A binding site that mixes oily rings, charged side chains and exposed loops poses an awkward chemical problem. A binder has to cover nonpolar surface while finding partners for any polar groups it takes out of water. The target here was the protein component of ribonuclease P from Alphaproteobacteria, and the binder was a 118-residue nanobody. All structures and binding effects below were computed, not measured in a laboratory.

Target sequence: MKSEQDESGFEELEFFLSKITKRSDYVKASRGRYIKTSSLFLQKVKRNDKKIPRYGVTASKKIGTAVERNRAKRRIRHAIKEVLPKYGKNGYDYVVLATIKTNKVSWKTVLNDLEKAFREIK

Starting nanobody: EVQLQESGGGLVQAGGSLRLSCAASGSTISGYLMGWYRQAPGKQREVVAVINIYGNTNYVDSVKGRFTISRDNAKNTVYLQMNSLKPEDTAVYYCNVRPLRGGRVDEWGKGTLVTVSS

Residues are numbered sequentially along each chain, not by an antibody scheme. Every substitution was in the nanobody, and each mutant was compared with the baseline, the best design so far. The starting design, which was the first baseline, had no reliably predicted position on the target.

With Leu100→Ala in CDR3, the nanobody was predicted to perform much like the baseline. Neither version settled on the target, so no contact could show what trimming the leucine did. The substitution was not kept.

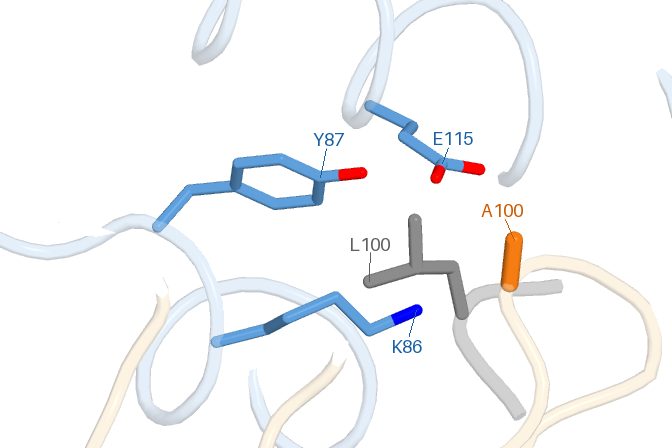
Leu100→Ala near target Lys86, Tyr87 and Glu115, with the old side chain gray, the new one orange and target residues blue. Only one of the repeated predictions is pictured each time, with dashes for its possible hydrogen bonds; the text follows the consensus of the predictions, so the two can differ.

The Asn52→Glu mutant, in CDR2, was predicted to bind worse. It replaced a neutral amide with a longer, negatively charged side chain, but without a dependable model of either complex the cause remained unclear.

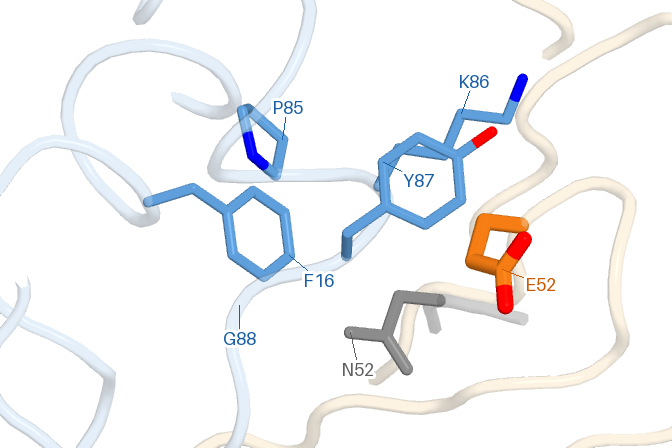
Asn52→Glu beside target Phe16 and Pro85 through Gly88.

Asn52→Thr was also computed to be unfavorable for binding, and again the placement was uncertain. Threonine is small and uncharged, so length and charge alone seemed unlikely to explain both losses.

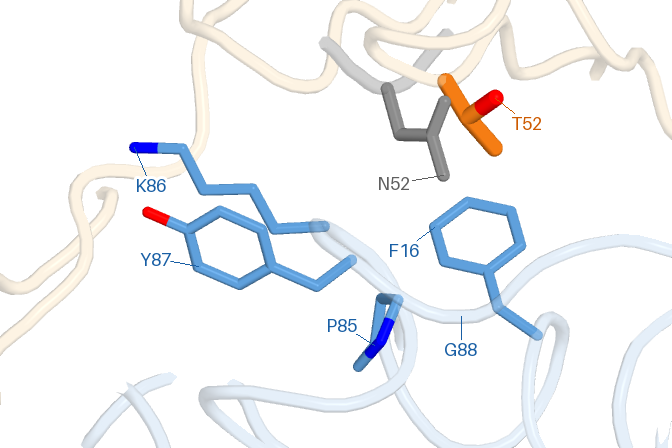
Asn52→Thr beside target Phe16 and Pro85 through Gly88.

Pro99→Ala in CDR3 made for a better predicted binder and became the baseline. The nanobody now had a credible placement, although Ala99 itself made no consistent contact with the target. Proline restricts the backbone, so removing it may have let the loop adopt a more suitable shape.

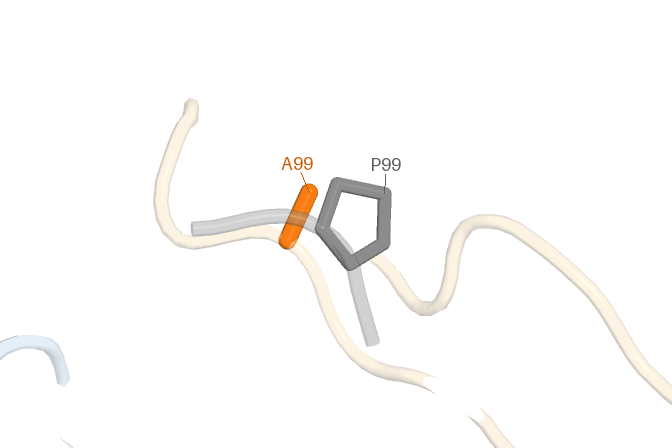
Pro99→Ala, with no target residue close enough to draw.

With Leu100→Ile, predicted binding roughly matched the baseline. Leucine had rested against target Glu82 and Glu115, whereas isoleucine lay against Val83, Leu111 and Glu115, and the nanobody's Arg101 picked up Glu82. The more hydrophobic neighbors brought no clear advantage, and leucine stayed.

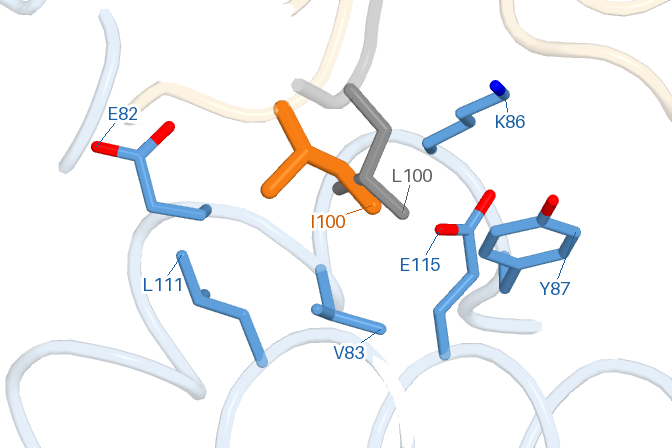
Leu100→Ile among target Glu82, Val83, Leu111 and Glu115.

The mutant combining Asn52→Tyr with Gly102→Tyr and Gly103→Arg in CDR3 was predicted to bind far worse, and its placement became unreliable. In the baseline, Asn52 lay against target Lys86 and hydrogen-bonded to the backbone of Pro85 and Gly88. Both glycines grazed target Glu82, and Gly102 also brushed Leu111. A bulky ring probably could not reproduce the amide's bonds, though losing two flexible glycines may also have hurt.

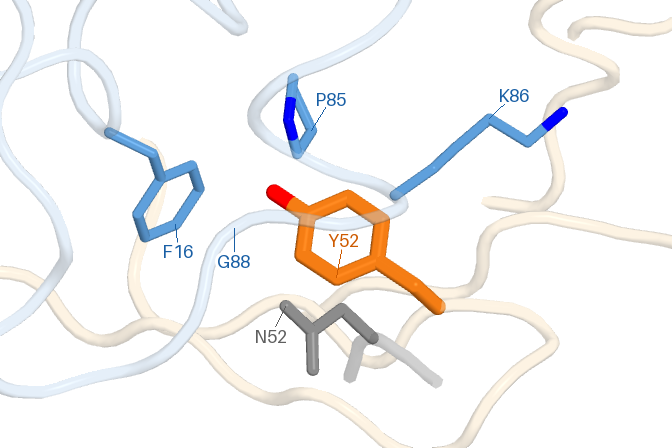
Asn52→Tyr beside target Phe16, Pro85, Lys86 and Gly88.

Asn52→Lys alone was unfavorable for predicted binding and left no trustworthy placement. Lysine can donate hydrogen bonds, but its charged tip sits at the end of a long chain. Together with the glutamate and threonine results, this suggested that the target backbone needed asparagine's particular reach and geometry.

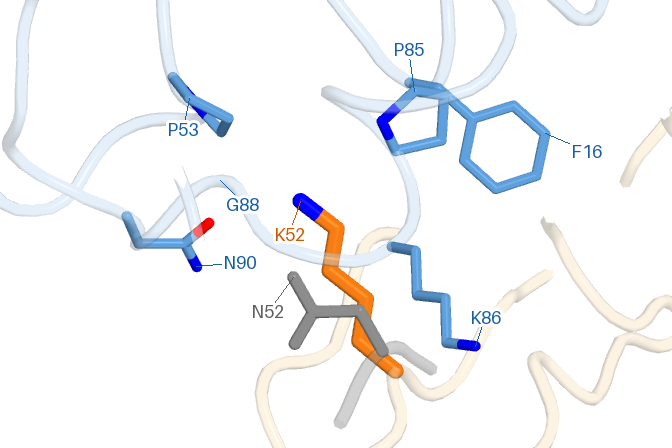
Asn52→Lys near target Phe16, Pro85, Lys86, Gly88 and Asn90.

Pairing Tyr32→Asp in CDR1 with Asn52→Tyr made for a worse predicted binder. Tyr32 had only skimmed target Lys86, and an aspartate might in principle attract that lysine, but the mutant had no dependable placement. Losing the Asn52 bonds was the likelier cause, although this pair could not prove it.

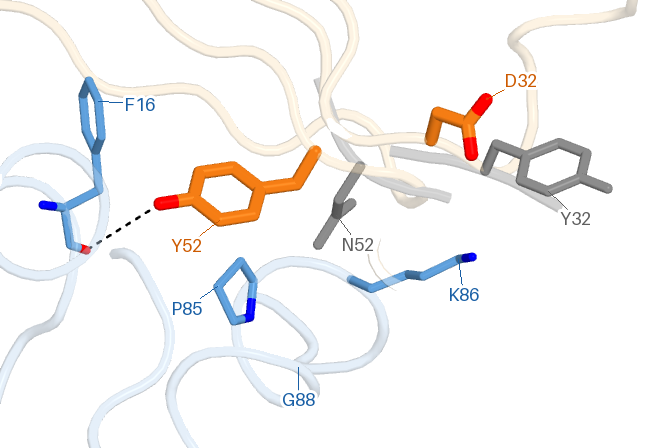
Asn52→Tyr and Tyr32→Asp, with target Phe16, Pro85, Lys86 and Gly88.

With Asn52→Ser, Tyr54→Gln and Leu100→Lys together, the nanobody was predicted to underperform the baseline, and its position again became uncertain. Besides the Asn52 amide, it gave up CDR2's Tyr54 ring against target Tyr87 and Lys89, and the leucine against Glu82 and Glu115. Any of these losses could have contributed.

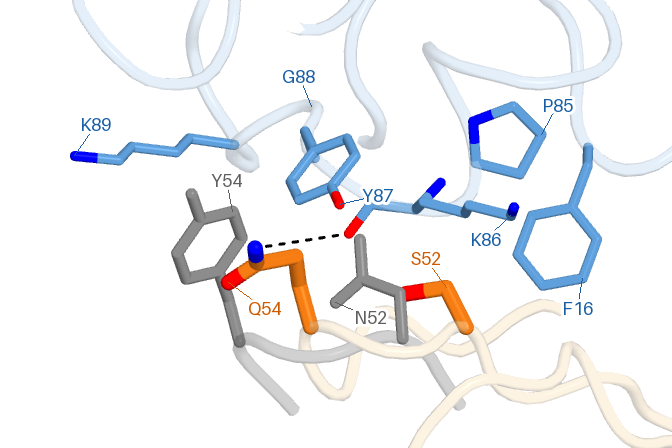
Tyr54→Gln and Asn52→Ser, with target Phe16 and Pro85 through Lys89.

The Asn56→Ser mutant, in CDR2, was predicted to bind better and became the baseline. Asparagine had hydrogen-bonded to target Asn90 and the backbone of Gly88. Serine still lay against Asn90 but bonded to its backbone, and the nanobody shifted. Its Asn52 gained a bond to the backbone of target Lys86, Val50 met target Phe15, and framework Val47 moved from Phe16 to Phe15. The shorter side chain plausibly allowed a better fit along the whole face.

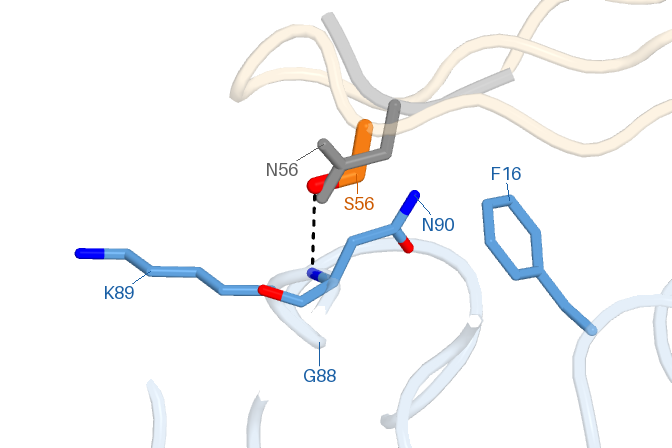
Asn56→Ser near target Phe16, Gly88, Lys89 and Asn90.

Gly102→Arg was essentially neutral for predicted binding and was set aside. Glycine had no consistent contact in this baseline. The nanobody shifted, but arginine only brushed target Glu82, so the opposite charges yielded no salt bridge.

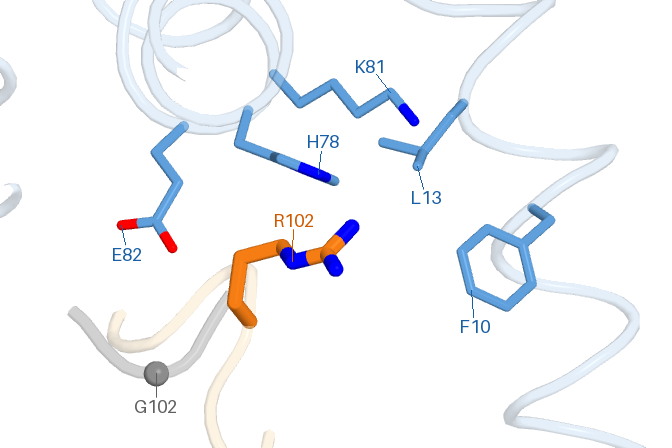
Gly102→Arg, with the old binder laid onto the new pose, near target Phe10, Leu13, His78, Lys81 and Glu82.

Thr57→Met in CDR2 left predicted binding about unchanged and was not adopted. Both residues hydrogen-bonded to target Asn90 through their own backbone, which probably explained why the side chain mattered little. A new bond from the nanobody's Gly102 backbone to target Glu82 brought no evident benefit.

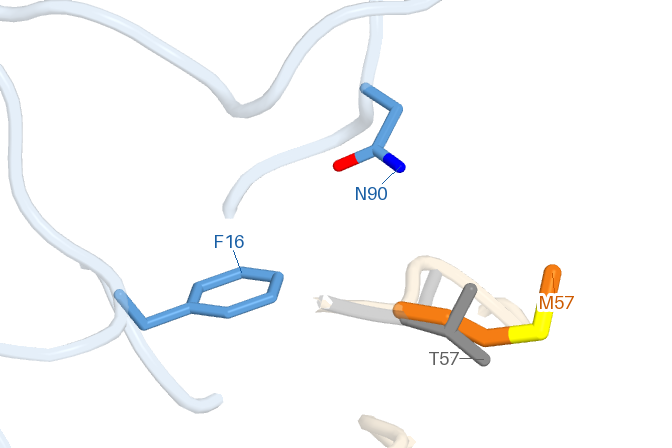
Thr57→Met near target Phe16 and Asn90.

With Met34→Phe in CDR1, the nanobody was predicted to perform like the baseline, so methionine remained. Neither side chain made steady contact with the target, and the only addition was the nanobody's Ser56 resting against target Lys89.

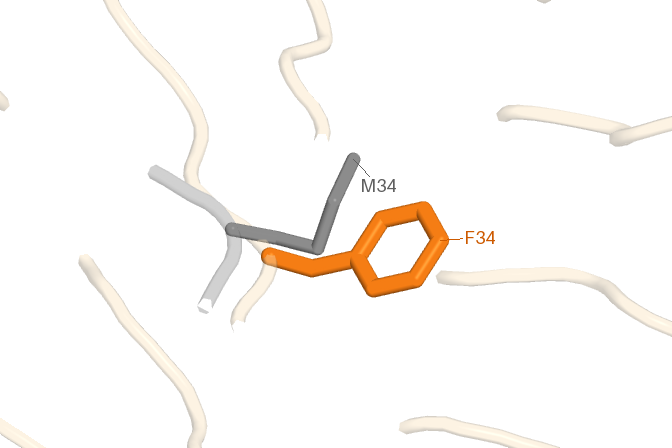
Met34→Phe, with no target residue close enough to draw.

The mutant carrying Gly31→Ala in CDR1 and Tyr59→Asn in CDR2 was predicted to bind worse. The Gly31 backbone had hydrogen-bonded to target Lys86, which alanine merely grazed, while position 59 traded a faint contact with target Phe15 for one with Phe16. The nanobody shifted, bringing Val47 onto Phe16 and Arg98 onto target Gly9. Meanwhile Phe15 lost its packing with the nanobody's Val47 and Val50 and its backbone bond to Asn58. Those losses probably outweighed the gains, but neither substitution could be singled out.

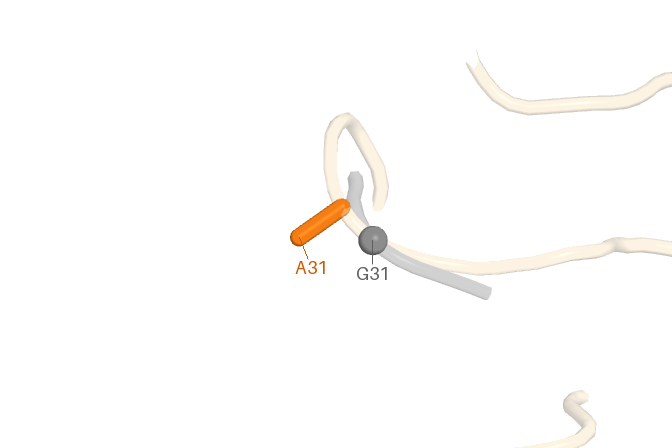
Gly31→Ala, with no target residue close enough to draw.

Combining Met34→Leu, Asn52→Trp and CDR3's Arg98→Phe was strongly unfavorable for predicted binding and left no credible placement. Met34 had no regular target contact, but Asn52 had bonded to three backbone positions. Arg98 had formed a salt bridge with target Glu12 and lain against Phe10 and Leu13. Swapping two polar anchors for large rings was a plausible cause, though their separate costs were unknown.

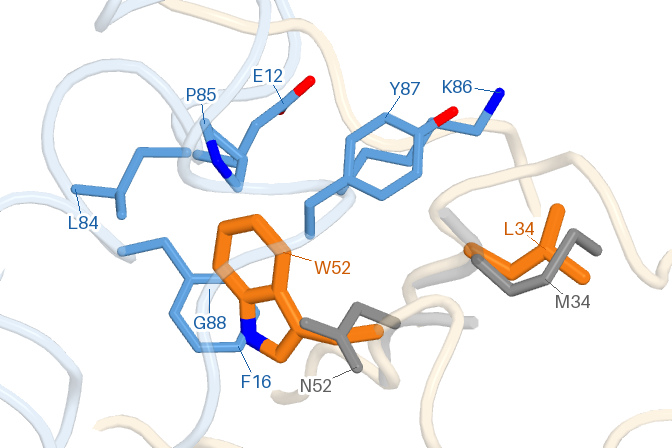
Asn52→Trp and Met34→Leu, laid onto the earlier design's pose, with target Glu12, Phe16 and Leu84 through Gly88.

Leu33→Ile in CDR1 together with Ile53→Val in CDR2 made for a better predicted binder, and both entered the baseline. Leucine had lain against target Phe16, whereas isoleucine met Pro85 and Lys86, and the nanobody's Asn52 now touched Phe16. Valine kept the packing against target Lys86 and Tyr87 and added a backbone-to-backbone hydrogen bond with Lys86. These modest changes of shape may have seated the loops more snugly, but the credit belonged to the pair.

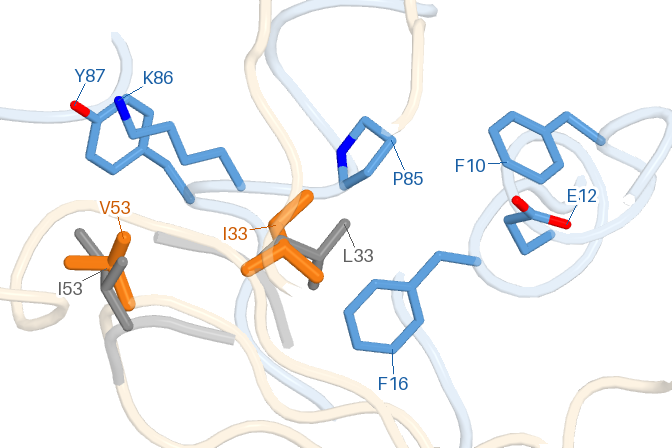
Leu33→Ile and Ile53→Val near target Glu12, Phe16, Pro85, Lys86 and Tyr87.

With Tyr54→Ile, Leu100→Gly and CDR3's Asp106→Leu, the nanobody was predicted to outperform the baseline, and all three were kept. Isoleucine packed against target Tyr87 and Lys89 as tyrosine had, so that contact needed no ring. Leu100 had by then been resting on target Lys86, and glycine only brushed Lys86 and Glu82. Position 106 had no steady contact either way. The nanobody shifted and its Arg101 came against target Glu82, perhaps helped by a more flexible CDR3, but the contacts did not reveal which substitution mattered.

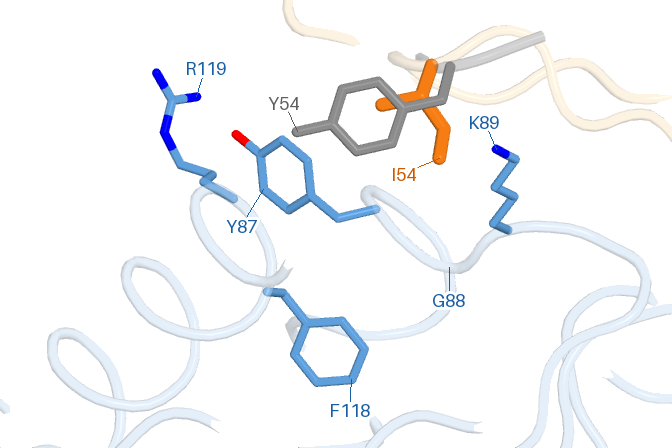
Tyr54→Ile near target Tyr87, Gly88, Lys89, Phe118 and Arg119.

That mutant was the best design overall, with a confidently modelled interface and far better predicted binding than the start. It carried Leu33→Ile, Ile53→Val, Tyr54→Ile, Asn56→Ser, Pro99→Ala, Leu100→Gly and Asp106→Leu.

Final nanobody: EVQLQESGGGLVQAGGSLRLSCAASGSTISGYIMGWYRQAPGKQREVVAVINVIGSTNYVDSVKGRFTISRDNAKNTVYLQMNSLKPEDTAVYYCNVRAGRGGRVLEWGKGTLVTVSS

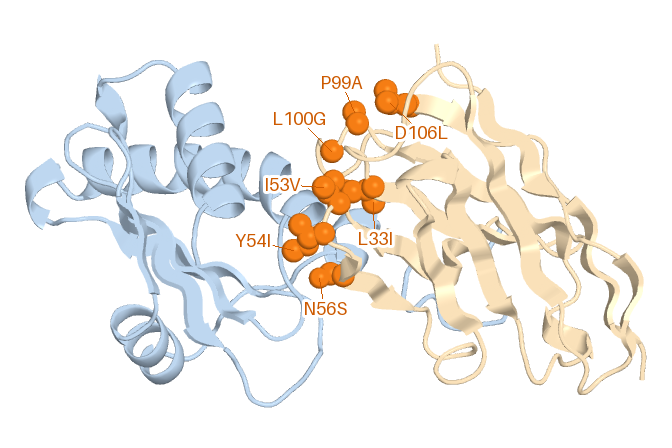
The final complex, with the target pale blue, the binder pale orange and side chains that differ from the start as orange spheres.

For this target, the predictions favored short polar side chains that read the backbone from Pro85 to Asn90. The nanobody's Asn52 bonded to the backbone of Pro85, Lys86 and Gly88, and Ser56 to that of Gly88 and Asn90. Its own backbone contributed too, with Gly31 and Val53 bonding to target Lys86 and Thr57 to Asn90.

Around those bonds, the models favored compact hydrophobic residues: the nanobody's Ile33, Val47 and Val50 against the target patch of Phe15, Phe16 and Pro85, and Val53 and Ile54 against Tyr87 and its neighboring lysines. The nanobody's Asn58 bonded to the Phe15 backbone, Arg98 paired with target Glu12, and Arg101 lay against Glu82. Alanine was preferred to proline at position 99, while extra bulk at 34, 57 or 102 brought no clear gain.

The predictions argued against combinations that loosened the hold on target Phe15 and Lys86, and above all against replacing the nanobody's Asn52. Every mutant that did so was predicted to bind worse, whether the new side chain was small, charged or aromatic.